# Fitting a minibinder to YtpR

The binder covers a largely hydrophobic surface formed by the N-terminal helices of its target, a neighbouring strand and several loops, with polar groups around the rim. That target is YtpR, a putative tRNA-binding protein from Bacillota, possibly just one domain of it.

Target sequence: MLTEAFLQKIKELFQQNGLQDALDIDLTSKFAVGYVQSKDPHENADKLSVCQVDVGSETLQIVCGAPNVEAGQKVVVAKPGAVMPSGMKIKAAELRGVPSSGMICSAKELDLPNSPQEKGILVLDESYQTGSPFNI

The starting binder has three helices and 73 residues: SRERELLLRELRYIARIARRTIGSPRLRRILLRMIRSLERGVRRGLSERELMRIARGYVARFVRAVAEIRANQ

It serves as the first lead, and each round alters the current lead. The structures and the direction of every binding change come from computation, with no measurement to confirm them.

1. The binder's Glu10 becomes Arg, Leu31 becomes Phe and Phe62 becomes Leu. On the target, Glu10 touches Thr3, Leu7 and Asn135, Leu31 grazes Ile25, and Phe62 meets Phe14, Leu19 and Leu23. Is predicted binding weaker or stronger? Much stronger, and all three replacements enter the lead. Arg10 forms a salt bridge with target Glu4 and a hydrogen bond to the Leu27 backbone. Phe31 reaches target Phe14, Ile25 and Leu27, while Leu62 keeps its predecessor's partners. Better charge pairing and fuller packing may both contribute.

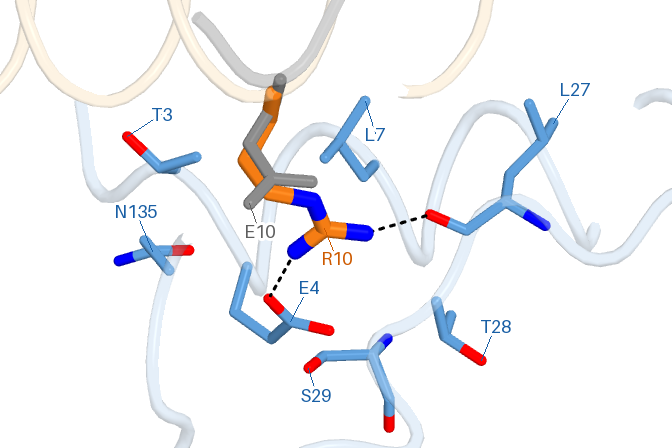
Binder Glu10 to Arg near target Glu4 and Leu27, with the old side chain gray, the new one orange and target residues blue. The close-ups each come from a single predicted structure, whose polar contacts are dashed; the description keeps to bonds found in a majority of the models.

2. Next come Arg10 to Leu, Met34 to Leu and Val66 to Thr. Arg10 holds target Glu4 and Leu27, while Met34 rests on target Phe14 and Val66 on Ala22. Is modelled binding preserved, improved or reduced? Reduced. Leu34 still meets Phe14, but Leu10 cannot make arginine's polar bonds and Thr66 only brushes the target. Either loss could be responsible.

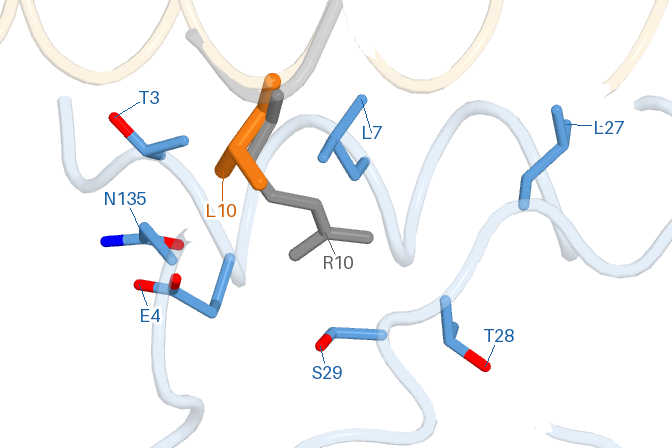
Binder Arg10 to Leu, beside target Thr3, Glu4, Leu7 and Leu27.

3. The binder's Arg16, salt-bridged to target Asp111, becomes Met. Leu62, against target Phe14, Leu19 and Leu23, becomes Trp. Does predicted binding go down? Yes, it does. Met16 touches target Val83 and Pro85 but has no charge to offer Asp111. Trp62 contacts target Leu19 and Ala22, losing Phe14 and Leu23, which suggests the large ring fits poorly.

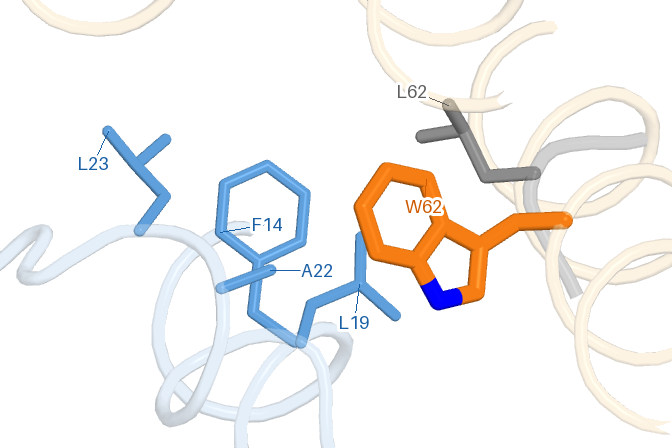
Binder Leu62 to Trp, among target Phe14, Leu19, Ala22 and Leu23.

4. The binder's Ala55, which sits against target Ile10, becomes Val. Would this variant be expected to bind more weakly or more strongly than the current lead? Probably neither, so the lead stays. Valine meets the same Ile10, and its extra carbons apparently fit without finding a new partner.

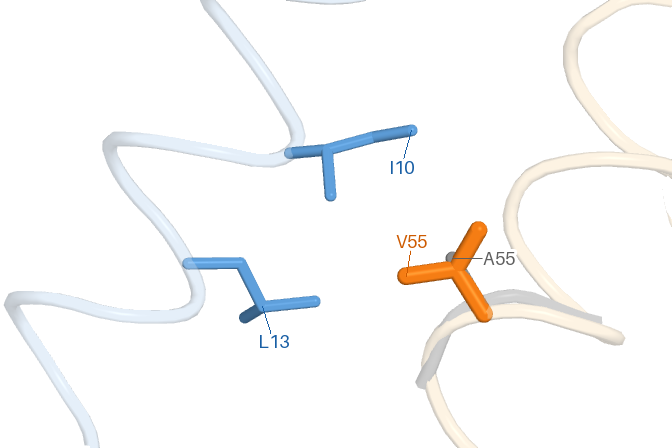
Binder Ala55 to Val, next to target Ile10 and Leu13.

5. This round changes Arg9 to Met, Phe31 to Met and Glu48 to Pro. On the target, Arg9 bonds to the Asn135 backbone, Phe31 covers Phe14, Ile25 and Leu27, and Glu48 touches Met1 and Phe6 and pairs with Lys9. Is predicted binding preserved, improved or reduced? Preserved, with no change of lead. Met9 lies against target Asn135 and Ile136, Met31 keeps Phe14 and Ile25, and Pro48 keeps only Met1. The lost polar bonds seem dispensable, unless new packing offsets them.

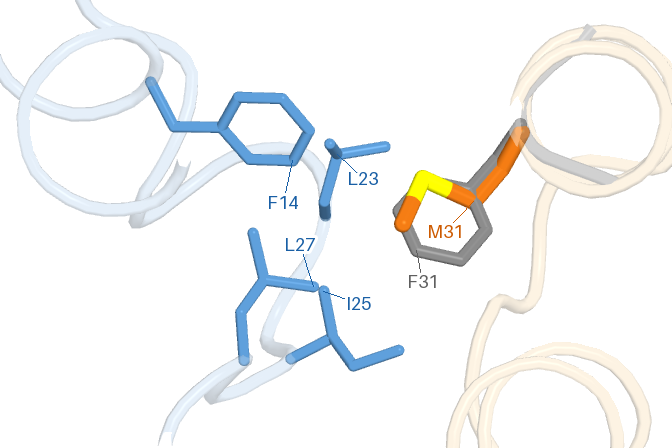
Binder Phe31 to Met, facing target Phe14, Ile25 and Leu27.

6. The binder's Arg20, hydrogen-bonded to the backbone of target Ser86, becomes His. Does modelled binding fall? No, it rises, and His20 joins the lead. The ring settles against target Ser86 and Gly87. A compact, flat side chain may suit this loop better than a long, flexible one held by its tip.

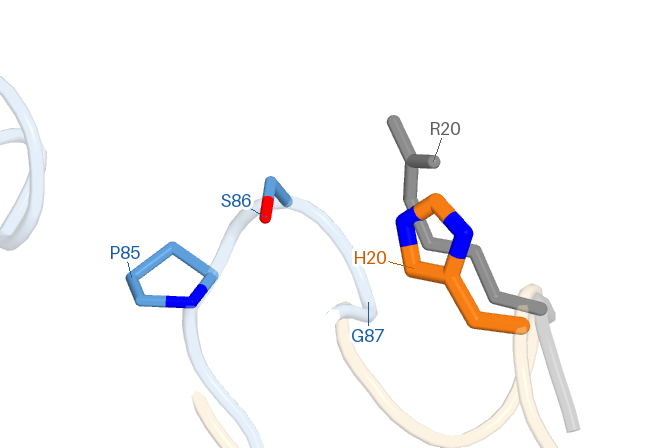
Binder Arg20 to His, at target Pro85, Ser86 and Gly87.

7. Now Arg16 goes to Tyr and Phe31 to Arg. Arg16 touches target Pro85 and pairs with Asp111, while Phe31 covers target Phe14, Ile25 and Leu27. Is the prediction weaker or stronger? Far weaker. Tyr16 only skims Pro85, without the salt bridge. Arg31 brings a charge against Phe14 and Ile25, which is probably costly where the nonpolar methionine was tolerated.

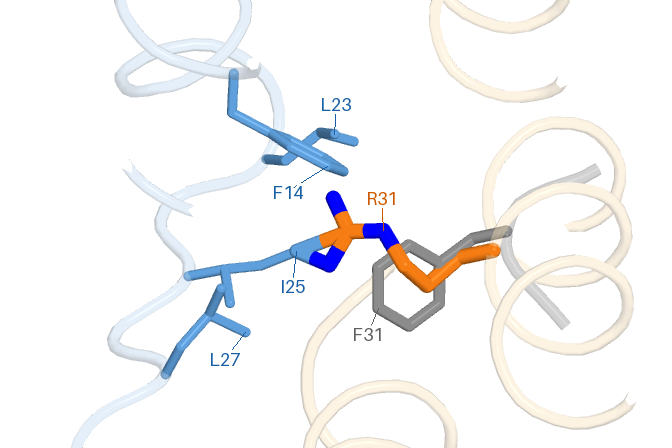
Binder Phe31 to Arg, near target Phe14, Leu23, Ile25 and Leu27.

8. The binder's Ile17, nestled against target Ile25 and Val83, becomes Phe. Is expected binding preserved, improved or reduced? Reduced. Phe17 keeps both partners, but nearby binder residues lose contacts: His20 with target Ser86, and Thr21 with the Asp24 backbone. The ring may be too bulky to fit without disturbing its neighbours.

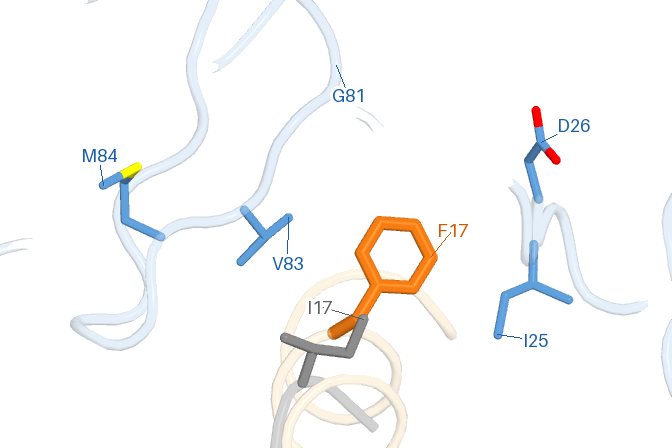
Binder Ile17 to Phe, beside target Ile25 and Val83.

9. His20, on target Ser86 and Gly87, becomes Tyr, and Ala55, on target Ile10, becomes Leu. Does predicted binding drop? No, it stays level, and the lead is unchanged. Tyr20 covers the same loop residues, consistent with a ring suiting that spot. Leu55 extends to target Leu13 with no evident net benefit.

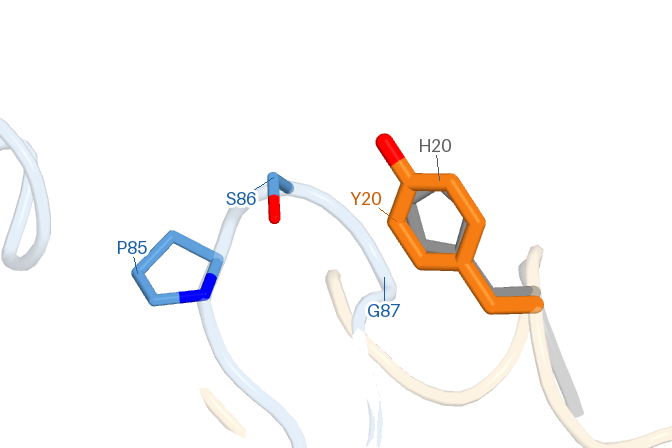
Binder His20 to Tyr, alongside target Ser86 and Gly87.

10. The binder's Leu11, which hardly reaches target Leu7, becomes Met. Thr21, hydrogen-bonded to the backbone of target Asp24, becomes Asn. Is modelled binding weaker or stronger? Weaker, most likely. Met11 finds target Phe6, but Asn21 loses the hydrogen bond and only grazes target Leu23, Asp24 and Val83. That looser fit is a plausible cause, though neither replacement is tried alone.

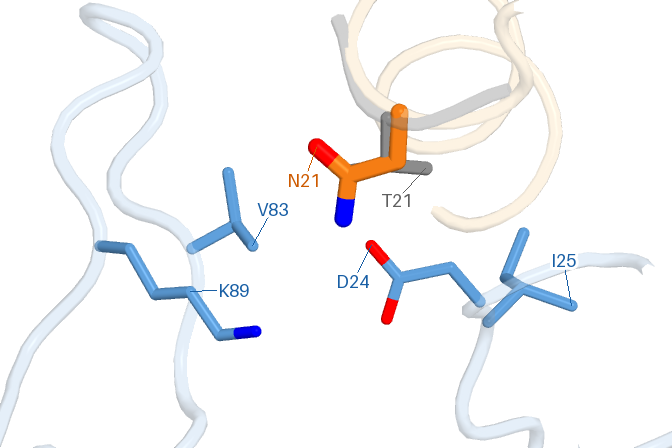
Binder Thr21 to Asn, near target Asp24, Ile25 and Val83.

11. Here the binder takes Leu7 to Phe, Arg10 to Val and Leu51 to Lys. Its Leu7 fits among the target's Met1, Thr3, Phe6 and Leu7, Arg10 pairs with target Glu4, and Leu51 covers target Met1 and Phe6. Is predicted binding preserved, improved or reduced? Sharply reduced. No reliable bound arrangement emerges, so new contacts cannot be read. Crowding at position 7, lost polar bonds at 10 and a charge facing hydrophobic residues at 51 are all possible causes.

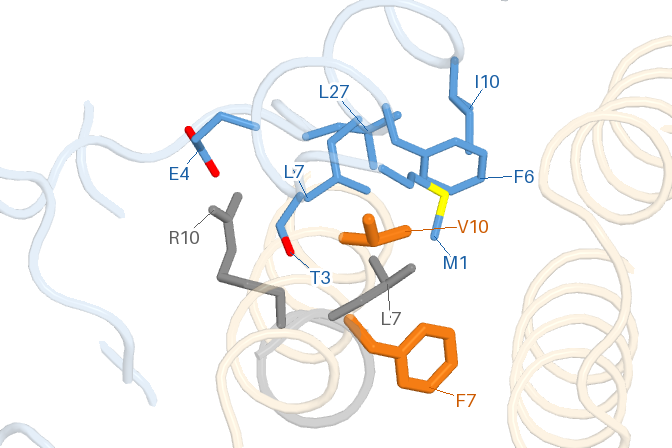
Binder Arg10 to Val and Leu7 to Phe, overlaid on the earlier design's pose near target Thr3, Glu4, Phe6 and Leu7.

12. The binder's Arg16, which touches target Pro85 and pairs with Asp111, becomes Pro. Does computed binding go down? Yes. Pro16 makes no lasting contact with the target. Losing the salt bridge is a likely reason, as with Met and Tyr here, and proline may also distort the first helix.

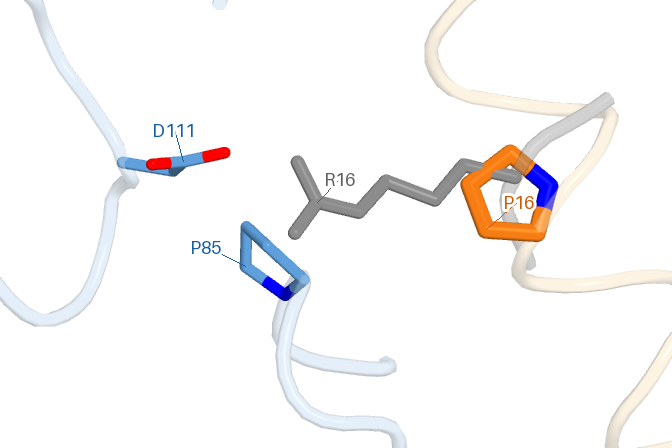
Binder Arg16 to Pro, opposite target Pro85 and Asp111.

13. The replacements are Glu3 to Gln, Arg16 to Leu and Leu38 to Tyr. On the target, Glu3 touches Leu2 and hydrogen-bonds to Thr3, Arg16 pairs with Asp111, and Leu38 brushes Phe6 and Ile10. Is expected binding weaker or stronger? Much weaker. Tyr38 meets target Phe6 and Leu16 meets Val83, Pro85 and Gly87, but the salt bridge is gone and Gln3 loses the hydrogen bonds. The added packing apparently cannot repay those losses.

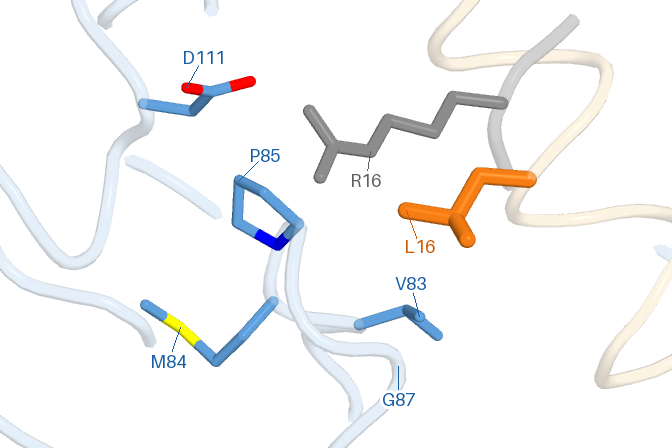
Binder Arg16 to Leu, near target Val83, Pro85, Gly87 and Asp111.

14. The binder's Val59, surrounded by target Leu13, Phe14, Asn17 and Leu19, becomes Ile. Is modelled binding preserved, improved or reduced? Preserved, and the lead keeps valine. Ile59 meets the same residues, so the site seems to accept either branched side chain.

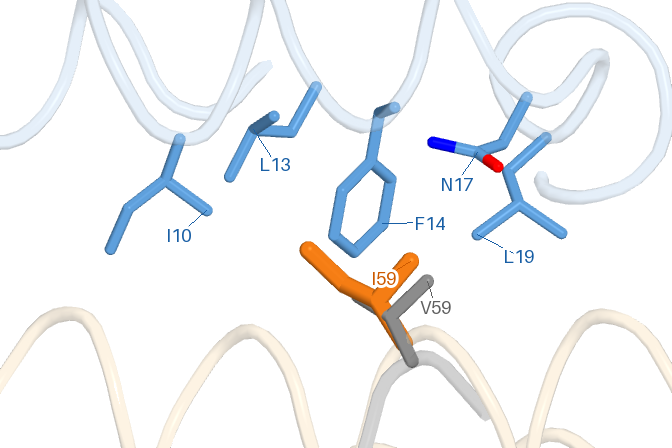
Binder Val59 to Ile, among target Leu13, Phe14, Asn17 and Leu19.

15. Ile17 to Phe now comes with Glu48 to Leu and Leu51 to Phe. Ile17 touches target Ile25 and Val83, the other two share target Met1 and Phe6, and Glu48 also pairs with Lys9. Does predicted binding decline? Yes, it does. On the target, Phe17 adds Asp26, Leu48 keeps only Phe6, and Phe51 trades Met1 for Ile10. Phe17 was unfavorable alone and may be enough to explain this.

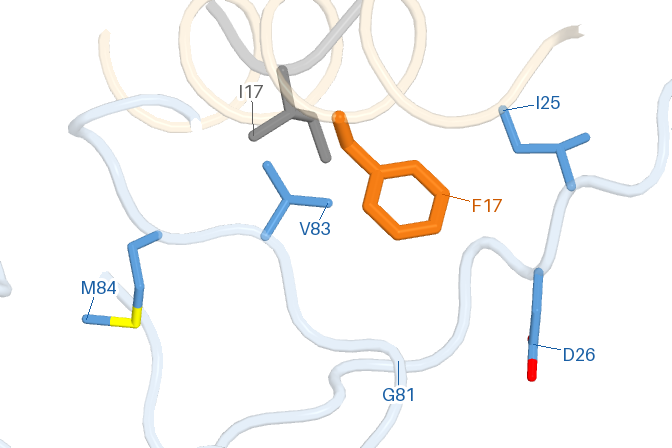
Binder Ile17 to Phe, near target Ile25, Asp26 and Val83.

16. The binder's Glu39, which has no stable target contact, becomes Met, and Arg56, against target Leu13, becomes Lys. Is the prediction weaker or stronger? Stronger, and both replacements enter the lead. Met39 still makes no stable contact and Lys56 still touches Leu13. Elsewhere, binder Arg10 gains a hydrogen bond to the backbone of target Thr28, but the replaced residues' own contacts do not explain the gain.

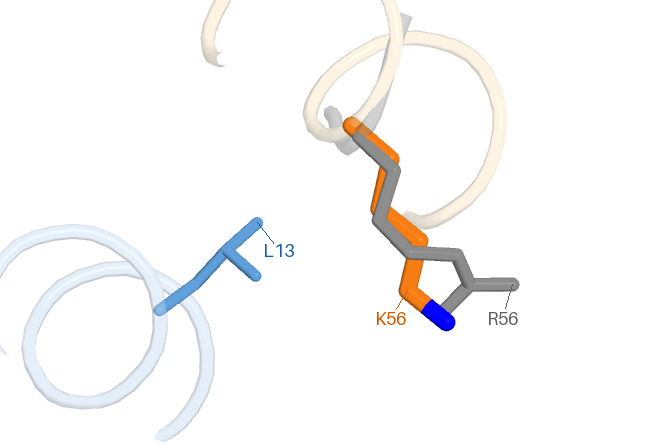
Binder Arg56 to Lys, beside target Leu13.

17. The binder's Glu3, hydrogen-bonded to target Thr3, becomes Arg. So does Tyr13, which rests on target Phe31 and Ile136 and bonds to the Val83 backbone. Is computed binding preserved, improved or reduced? Greatly reduced. Arg3 only skims target Met1 and Thr3, while Arg13 touches Pro85 and Ile136 but loses Phe31 and the backbone bond. Both sites give up hydrogen bonds, and either could drive the fall.

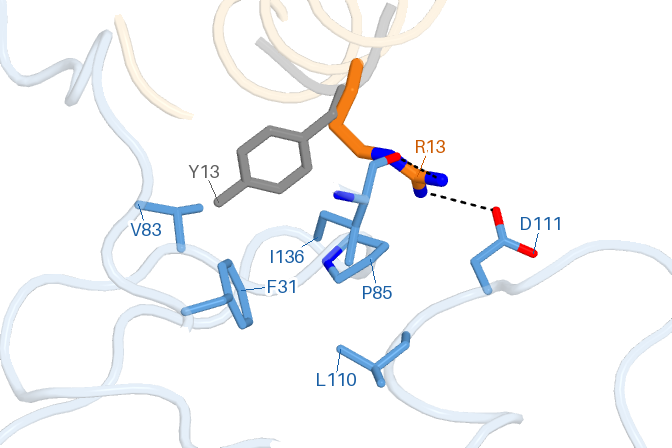
Binder Tyr13 to Arg, near target Phe31, Val83, Pro85 and Ile136.

The best design is the lead from round 16, predicted to bind far better than the start and with a confidently modelled interface. It carries Glu10 to Arg, Arg20 to His, Leu31 to Phe, Glu39 to Met, Arg56 to Lys and Phe62 to Leu.

Final sequence: SRERELLLRRLRYIARIARHTIGSPRLRRIFLRMIRSLMRGVRRGLSERELMRIAKGYVARLVRAVAEIRANQ

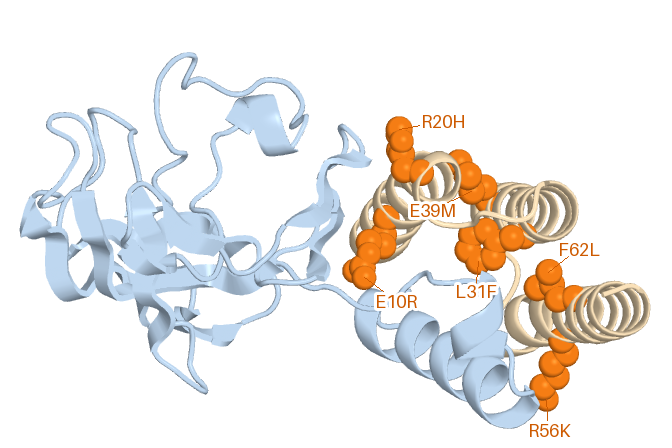
The final complex, with the target pale blue, the binder pale orange and side chains that differ from the start as orange spheres.

The predictions favor specific polar partners along the binder's first helix: Glu3 for target Thr3, Arg10 for Glu4 and the Leu27 and Thr28 backbone, Tyr13 for the Val83 backbone, and Arg16 for Asp111. Every variant that gives up one of these fares worse, although only Arg16 is replaced alone. At binder position 20, they favor a ring against target Ser86 and Gly87, either His or, apparently, Tyr.

Across the hydrophobic face, they favor nonpolar side chains of fitting size: binder Leu7 and Leu51 against target Phe6, Ile17 against Ile25 and Val83, and Phe31 and Leu62 around the Phe14 and Leu23 patch. Binder positions 55 and 59 tolerate slightly larger residues without predicted gain. The things to avoid are Phe at 17, Pro at 16 and, on evidence from combined replacements, Trp at 62, Asn at 21 and positive charges at 31 or 51.